Designing a nanobody against a cyanobacterial nucleotidyltransferase

The target, a nucleotidyltransferase from Cyanophyceae: MAKTIAQLTPAERLQFDPTRNLGQSLAPQRWESAWSRLPELKKLLQDEFGATRVVVFGSLAAKETFTCWSDIDLAVWGIVPERFYAAVAVLNDQSPDIKVDLVDAERCRSLVLRQVIEDEGVEL

The starting nanobody, numbered sequentially along its chain like the target: QVQLQESGGGLVQPGGSLRLSCAASGDISGFIFMGWYRQSPGKQRELVATIFGNGGTDHVYSVKGRFTISRENAKNAWYLQMNSLKPEDTGVYYCHAFSLALGFSWGQGTQVTVSS

Structure prediction before any mutation:
Amino acid sequence: MAKTIAQLTPAERLQFDPTRNLGQSLAPQRWESAWSRLPELKKLLQDEFGATRVVVFGSLAAKETFTCWSDIDLAVWGIVPERFYAAVAVLNDQSPDIKVDLVDAERCRSLVLRQVIEDEGVEL
Amino acid sequence: QVQLQESGGGLVQPGGSLRLSCAASGDISGFIFMGWYRQSPGKQRELVATIFGNGGTDHVYSVKGRFTISRENAKNAWYLQMNSLKPEDTGVYYCHAFSLALGFSWGQGTQVTVSS
């Protein structure tokens, strides 16, 4: 299920609690695989969808919490709303084994999520 | 294209300290992050510590409070200060870095042995 800015709630953000299950199912090789594909994902967002800024957040940006169930969390700017779900689909086709949760940062109404992106996010 | 070289490993008694250094052959300002892995015999490699371009750091829980990662951009280098070493810290320590252009870069590894 692809996440949009309008669909991201505080409860969904709790899925990425860095202290939950420390030491359980940590996946350093999966973490490396996730990072290794980010250049291609960024390029797709920029070249096909007009993205002007891409930021990684969540457990991928805090590697000690990245588990075998963790997603790639990206925030993106510059994609027209009509093309956002197409971008989600294309990214997940390129990352079939690790789900990509894409957030449209220009449409995000959650102040908490915006703060996480600003405080913990890694600019691509 | 960028080569990474570790130094500072060795044999140390429990409770001792070591400082690992990683020197890069080129400018590290383009790396999104850099850090250290370790691998003990018969185990998967473990992320030990990471420092990001914005200065933020993460440490794996088992070393938190004992190890500190730092970087010196002017020297194209980063470091792992390891204090209060335990036999469980024994392993080969690899430095690594990631950039969008190069992907991951890895050093050759340096042995750390904590034994009486």
């Amino acid at each position: 299920m692809a996440k949009t800015i309008a669909q991201l709630t505080p409860a969904e953000r709790l899925q990425f609690d860095p202290t939950r299950n420390l030491g359980q199912s940590l996946a350093p090789q999966r973490w490396e695989s996730a990072w290794s594909r980010l250049p291609e994902l960024k390029k797709l967002l920029q070249d096909e969808f007009g993205a002007t800024r891409v930021v990684v957040f969540g457990s991928l940006a805090a590697k000690e919490t990245f588990t075998c169930w963790s997603d790639i969390d990206l925030a993106v700017w510059g994609i027209v709303p009509e093309r956002f779900y197409a971008a989600v689909a294309v990214l997940n086709d390129q990352s079939p084994d690790i789900k990509v949760d894409l957030v449209d940062a220009e449409r995000c109404r959650s102040l908490v999520l915006r703060q996480v992106i600003e405080d913990e996010g890694v600019e691509l | 294209q960028v080569q990474l070289q570790e130094s500072g490993g060795g044999l140390v008694q429990p409770g001792g300290s070591l400082r690992l250094s990683c020197a890069a052959s080129g400018d590290i300002s383009g790396f999104i992050f850099m850090g250290w892995y370790r691998q003990s015999p018969g185990k998967q490699r473990e992320l030990v510590a990471t420092i990001f371009g914005n200065g933020g750091t993460d440490h794996v829980y088992s070393v938190k409070g004992r190890f500190t990662i730092s970087r010196e951009n002017a020297k194209n280098a980063w470091y792992l200060q390891m204090n209060s070493l335990k036999p469980e810290d024994t392993g080969v320590y690899y430095c690594h870095a990631f950039s969008l252009a190069l992907g991951f870069s890895w050093g050759q590894g340096t042995q750390v042995t904590v034994s009486s």

Every structure and binding outcome described here came from prediction, and none was measured.

Design 1. The binder received T50I in CDR2 and F98L in CDR3. T50 had hydrogen-bonded to target K63, while F98 had rested against W35, S36 and P39 on a target helix. Carrying both mutations, the binder was predicted to be far weaker than the starting design, which was retained. No reliable binding arrangement emerged. Isoleucine lacks threonine's hydroxyl and leucine lacks phenylalanine's flat ring, so either loss could have been responsible.

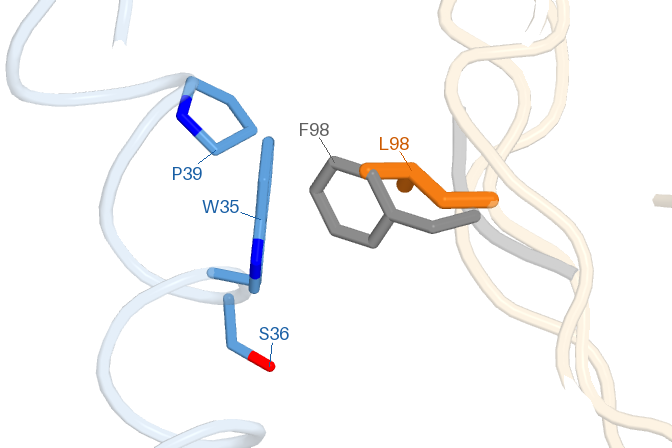
F98L beside target W35, S36 and P39, with the old side chain in gray, the new one in orange and the target's residues in blue. Each close-up shows one of several predicted models, with close polar atoms joined by dashes; the discussion ignores those that don't recur across predictions.

Design 2. The mutations were F33N in CDR1, T50V and F104Y in CDR3. F33 had lain against target W31 and W35, T50 had bonded to target K63, and F104 had touched target W31, E32 and W35. Together the substitutions greatly reduced predicted affinity, and the starting design stood. The model could not place this binder with confidence. Both phenylalanines that met the target's tryptophans had become more polar and a hydrogen-bonding hydroxyl was gone, but these effects could not be separated.

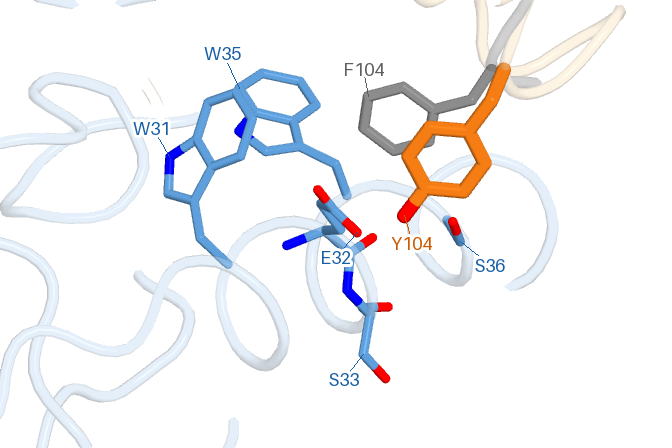
F104Y with target W31, E32, W35 and S36.

Design 3. F52L in CDR2 was paired with F98Y. F52 had contacted target V122, and F98 the target's W35, S36 and P39. This variant was expected to bind much less tightly than the starting design and was dropped. It had no dependable pose. The cause may have been less nonpolar surface at position 52, an awkward extra hydroxyl at position 98, or both.

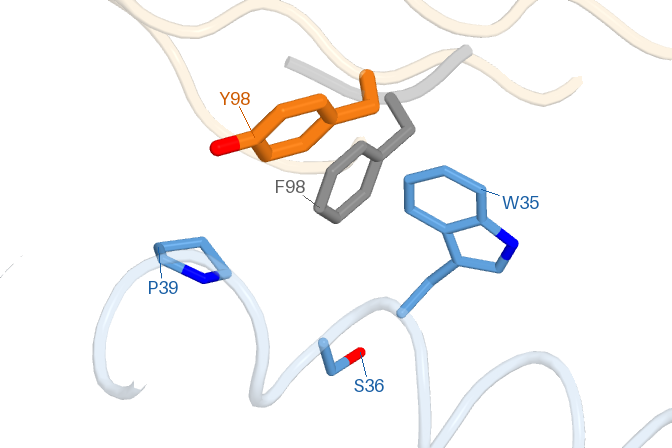
F98Y next to target W35, S36 and P39.

Design 4. The single mutation F98N replaced the binder ring that covered target W35, S36 and P39. Versus the starting design, F98N was predicted to bind far worse, and it was not kept. Again no convincing complex formed, and here one position was responsible. A small polar amide probably could not substitute for a broad nonpolar ring against tryptophan and proline. A need for phenylalanine here would also fit the results with leucine and tyrosine.

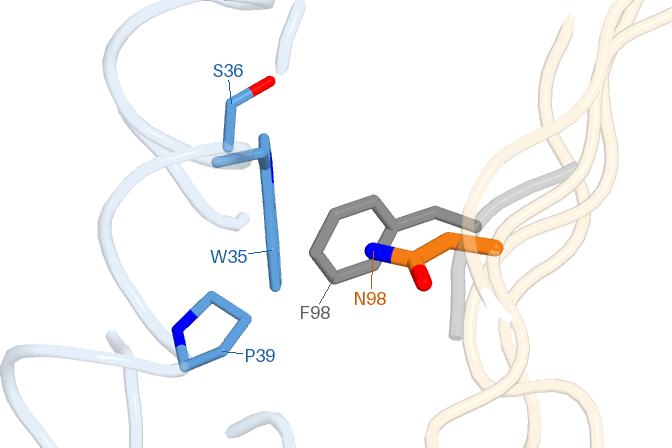
F98N alongside target W35, S36 and P39.

Design 5. G53N and D58N both lay in CDR2. G53 had made no lasting contact. D58 had touched target A62 and hydrogen-bonded to the backbone of target K63, close to the negative charge of target E64. Carrying the pair, the binder was predicted to be stronger, and it became the best design so far. N53 only grazed target V122 and E123, whereas N58 bonded to the backbone of target A61 and rested against A62 and K63. Binder F52 gained contact with target W35, while binder L47 and W106 lost target P28 and E32, respectively. Relief of repulsion from E64 was a plausible reason, though neither mutation was tested alone.

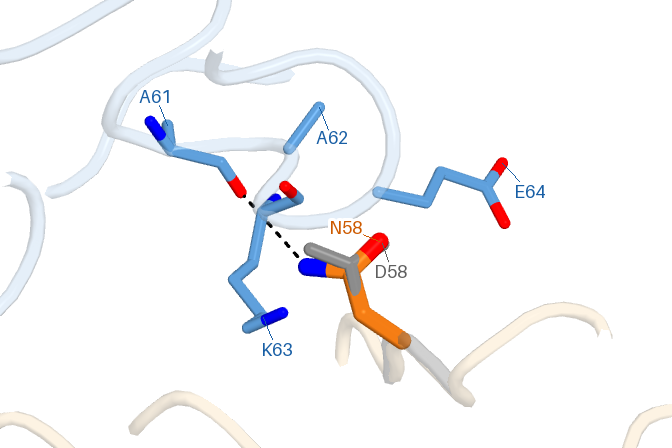
D58N with target A61, A62, K63 and E64.

Design 6. F104I exchanged the CDR3 ring lying against target E32 and W35 for a branched aliphatic side chain. The substitution sharply reduced predicted affinity, so design 5 remained the best so far. The binder adopted a different pose, in which I104 merely brushed target S36. Hydrophobicity was evidently not enough, and the flat ring may have been needed to seat the binder against the helix.

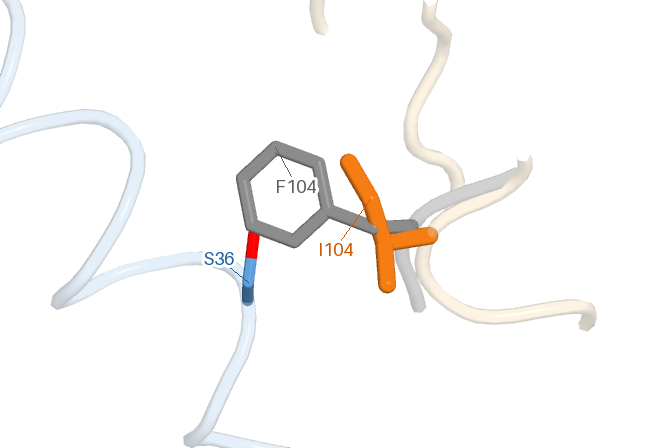
F104I near target S36.

Design 7. The binder received F33Y, F52L and N53T. F33 had met target W31 and W35, F52 had spanned target W35, A61 and V122, and N53 had lightly touched target V122 and E123. Taken as a whole, the variant was expected to bind far less tightly than the best design so far and was set aside. Its placement was unresolved. F52L had also appeared in design 3, which raised suspicion that the ring mattered, but in both cases it came with other mutations.

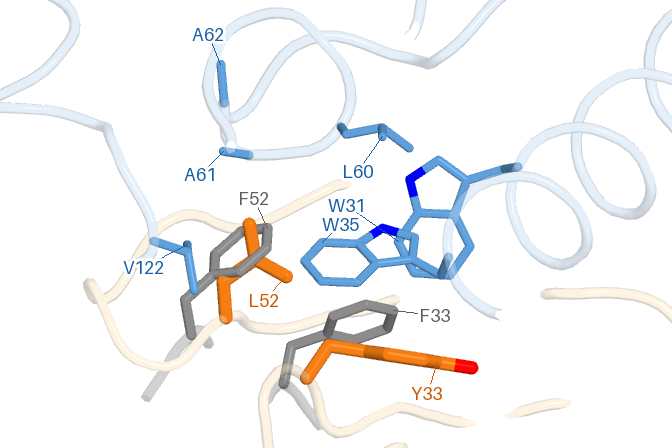
F52L and F33Y among target W31, W35, A61 and V122.

Design 8. L100H altered a CDR3 leucine that had contacted target P39, K42 and L124. Versus the best design so far, L100H was predicted to bind much worse, and the leucine stayed. H100 still reached P39 and L124 but not K42, and binder H96 and W106 picked up target W31 and E32, respectively. The contacts alone did not explain so large a drop. A rigid, polar imidazole probably suited the nonpolar proline and leucine poorly.

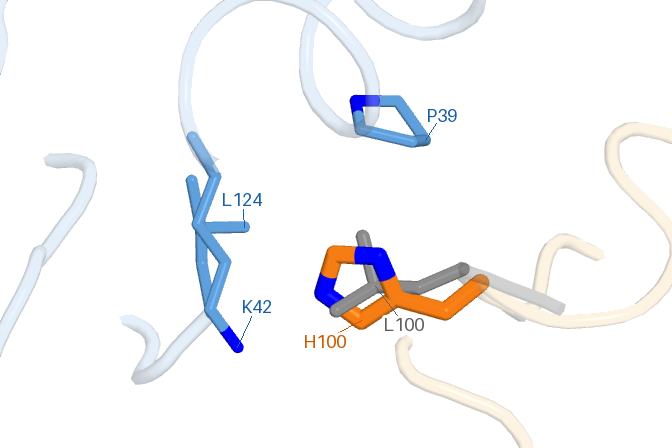
L100H with target P39, K42 and L124.

Design 9. I32E in CDR1 was combined with T50S and F104Y. I32 had leaned on target W35, T50 by now only skimmed target W31, and F104 had lain against target E32 and W35. Carrying these mutations, the binder was predicted to be much weaker, leaving design 5 in place. No trustworthy pose was found. A charged glutamate beside W35 could have been costly to strip of water, although the other mutations may have contributed too.

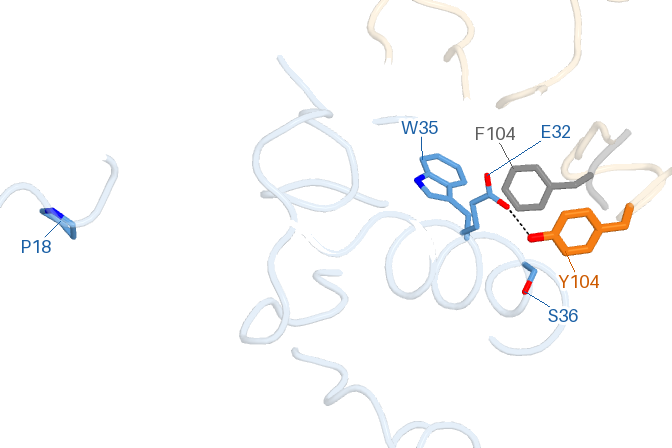
F104Y beside target E32, W35 and S36.

Design 10. The mutations were I32L and F33Q in CDR1 and G56N in CDR2. I32 had touched target W35, F33 had touched target W31 and W35, and G56 had had no stable partner. The substitutions enhanced predicted affinity, and all were carried forward in the best design so far. In a shifted pose, L32 reached target V122 as well as W35, Q33 kept both tryptophans, and N56 hydrogen-bonded to the backbone of target D119. Binder Y37 gained target W31. Binder L47 and N58 lost target K63 and A62, respectively, and binder K64 lost a salt bridge to target E64. The new backbone bond may have helped, but the credit belonged to the set. Position 33 evidently did not require a ring.

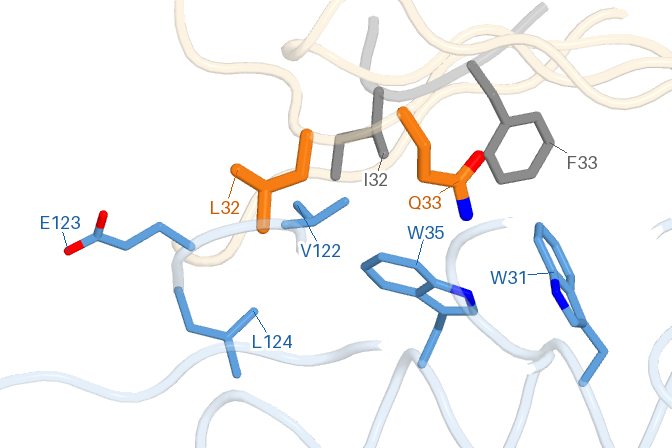
I32L and F33Q with target W31, W35 and V122.

Design 11. N53R was paired with F98L. N53 had sat at the fringe of target V122, and F98 had covered target W35, S36 and P39. This variant was expected to bind far less tightly than the best design so far and was discarded. The model settled on no clear complex. Loss of the F98 ring was the likelier cause given design 4, though the long, charged arginine could also have interfered.

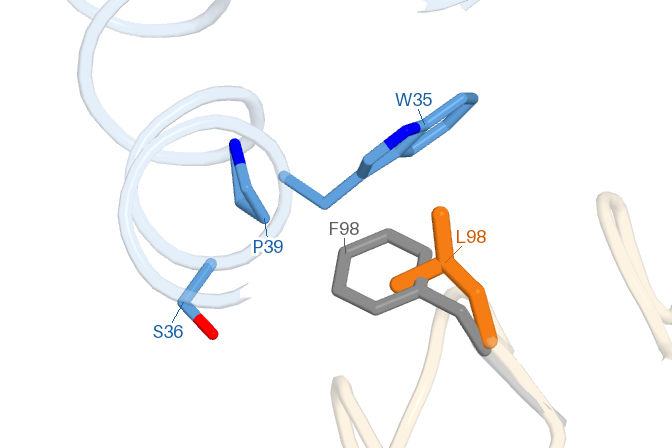
F98L against target W35, S36 and P39.

Design 12. A101E put a negative charge at a CDR3 position that had made no persistent contact with the target. Versus the best design so far, A101E was predicted to bind about equally well, and design 10 was retained. The glutamate found no regular partner either. It probably remained in solvent, where a charge would gain or cost little.

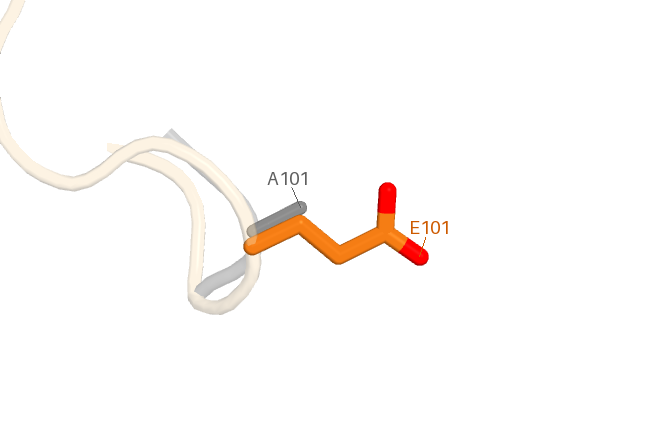
A101E, with no target residue close enough to be drawn.

Design 13. N53T changed the CDR2 asparagine that just reached target V122. Carrying N53T, the binder was predicted to be essentially no different from the best design so far, so N53 stayed. Threonine made the same glancing contact. This edge position seemed to accept either small polar residue, which suggested that the other mutations had caused the drop in design 7.

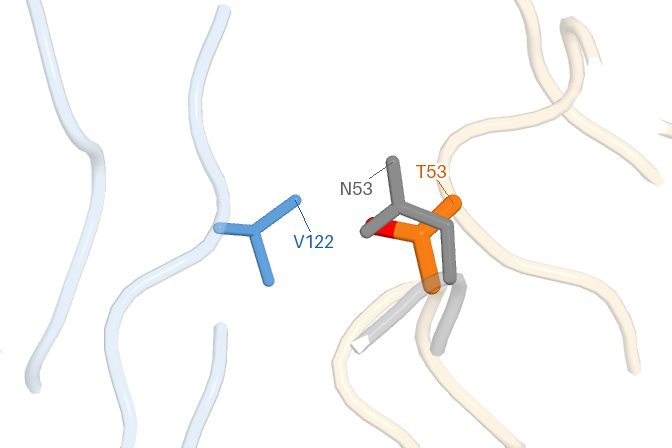
N53T near target V122.

Design 14. N58K replaced a CDR2 asparagine that, in the current pose, had touched target E64 and hydrogen-bonded to the backbone of target K63 and E64. The substitution enhanced predicted affinity and gave a new best design so far. The pose shifted, with K58 lying along target W31 and bonding to the backbone of target S59, A62 and E64. Binder T50 also came against W31, while binder L32 lost target V122. Lysine's long hydrocarbon stem could cover the tryptophan while its positive tip reached the loop's backbone carbonyls, a likely advantage over the shorter asparagine and aspartate.

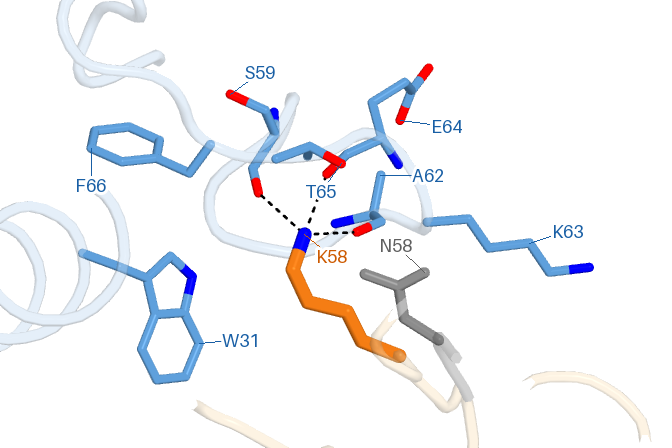
N58K with target W31, S59, A62 and E64.

Design 15. L32I restored the original CDR1 residue in place of a leucine resting on target W35. Taken alone, L32I was expected to bind about as tightly as the best design so far, and it was not adopted. I32 touched target W35 and L124, and binder L100 regained target K42, but binder Q33 lost W35 and binder F98 lost target S36. These small exchanges apparently balanced, and either aliphatic isomer served.

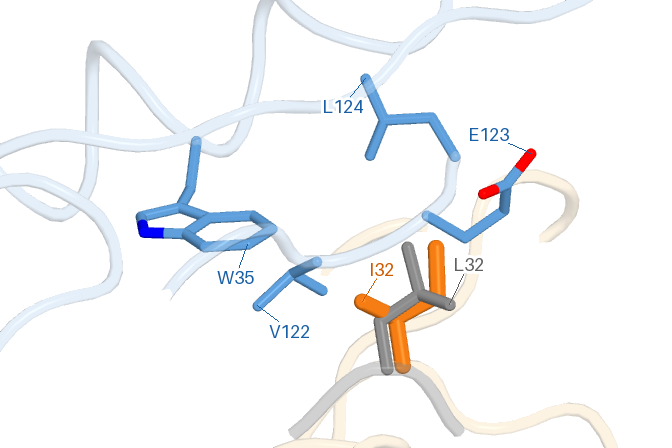
L32I beside target W35 and L124.

Design 16. L32H and L100F put rings in place of two binder leucines. L32 had contacted target W35, and L100 target P39 and L124. Versus the best design so far, the pair was predicted to bind far worse, and design 14 stood. The binder could not be positioned reliably. Together with L100H, this hinted that position 100 needed leucine's shape as well as its nonpolar character, but histidine at position 32 could equally have been responsible.

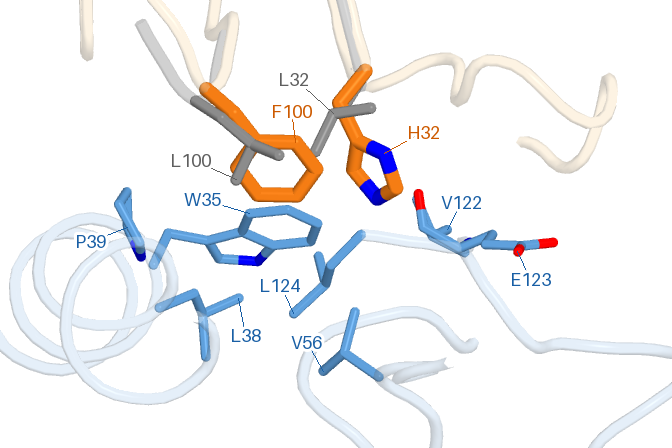
L100F and L32H with target W35, P39, V122 and L124.

Design 17. The binder received N53F and N54Y in CDR2, along with F98Y. N53 had grazed target V122, N54 had hydrogen-bonded to the backbone of target E120 and G121, and F98 had met target W35, S36 and P39. Carrying all three, the binder was predicted to be far weaker, and none was kept. No credible pose resulted. Bulky rings may have crowded the target's C-terminal segment and removed the N54 bonds, and F98Y was already suspect from design 3.

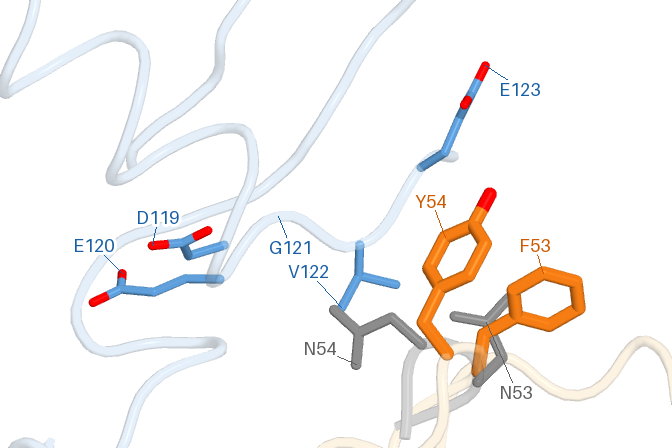
N54Y and N53F near target E120, G121 and V122.

Design 18. K58D was combined with A101D. K58 had lain along target W31 and bonded to the backbone of target S59, A62 and E64, whereas A101 had had no steady partner. The substitutions reduced predicted affinity, so design 14 remained the best so far. D58 touched target A62 and K63 without those hydrogen bonds, and D101 stayed unengaged. Binder T50 lost target W31, while binder L32 regained target V122. Since glutamate at position 101 had been neutral, K58D was the probable cause: a short, negative side chain can neither cover the tryptophan nor donate hydrogen bonds to carbonyls.

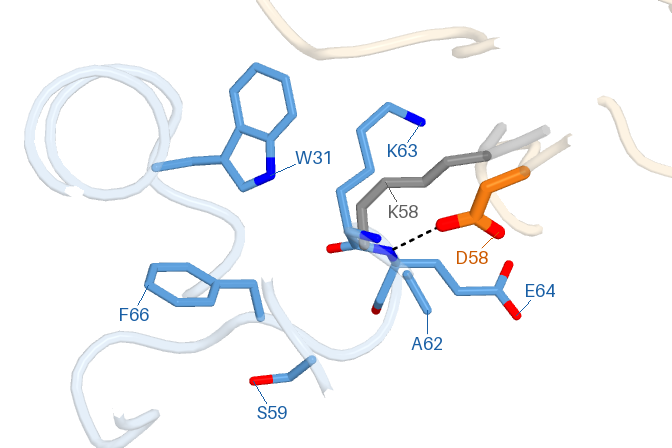
K58D with target W31, S59, A62, K63 and E64.

Design 19. T57V swapped a hydroxyl for a methyl group on a CDR2 residue that had only brushed target K63. Taken alone, the variant was expected to bind about as tightly as the best design so far, and T57 was kept. Valine made the same faint contact, suggesting that the hydroxyl had contributed little.

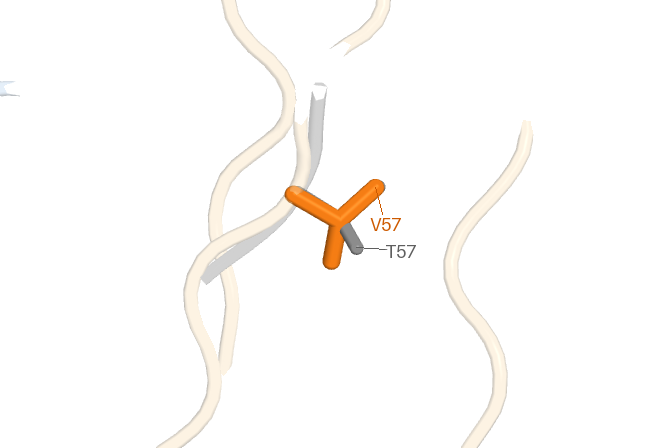
T57V, with no target residue near enough to be shown.

The best design overall was design 14, which differed from the start by I32L, F33Q, G53N, G56N and D58K. It was predicted to bind far better than the starting nanobody, with a confidently modelled interface.

Its sequence: QVQLQESGGGLVQPGGSLRLSCAASGDISGFLQMGWYRQSPGKQRELVATIFNNGNTKHVYSVKGRFTISRENAKNAWYLQMNSLKPEDTGVYYCHAFSLALGFSWGQGTQVTVSS

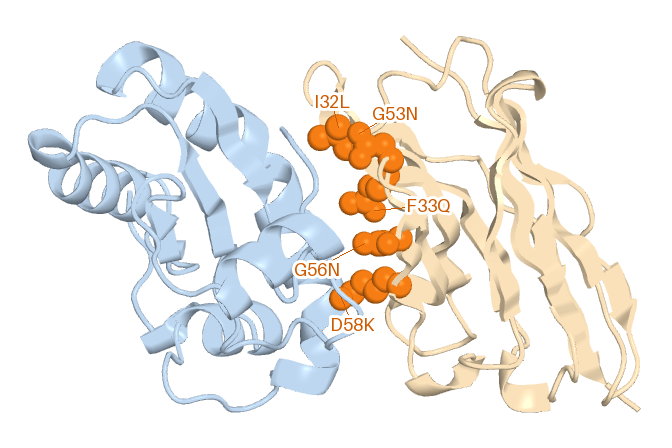
The whole final complex, with the target in pale blue, the binder in pale orange and the side chains that differ from the start as orange spheres.

The predictions favored a binder that covered the target's helical tryptophans, W31 and W35, with largely nonpolar side chains. The clearest preferences, each supported by a single mutation, were for phenylalanine at binder position 98 against target W35, S36 and P39, phenylalanine at 104 against target E32 and W35, and leucine at 100 against target P39 and L124. Binder F52 spanned both tryptophans and target A61 and V122, although it was never changed alone. Binder position 32 accepted leucine or isoleucine, and glutamine served at 33.

Around this core, the predictions favored hydrogen bonds to the target's backbone. Lysine was the preferred residue at binder position 58, where it lay along target W31 and bonded to the loop from S59 to E64. Binder N54 and N56 engaged the backbone of target D119 to G121, though their individual contributions were not isolated. In the framework, binder Y37 and R45 held target E32 with a hydrogen bond and a salt bridge.

The predictions disfavored replacing binder F98, F104 or L100, even with similar residues, and placing a negative charge at position 58. Every design that altered binder F52 or T50 also fared poorly, but always with other mutations present. The peripheral binder mutations N53T, T57V and A101E made little predicted difference.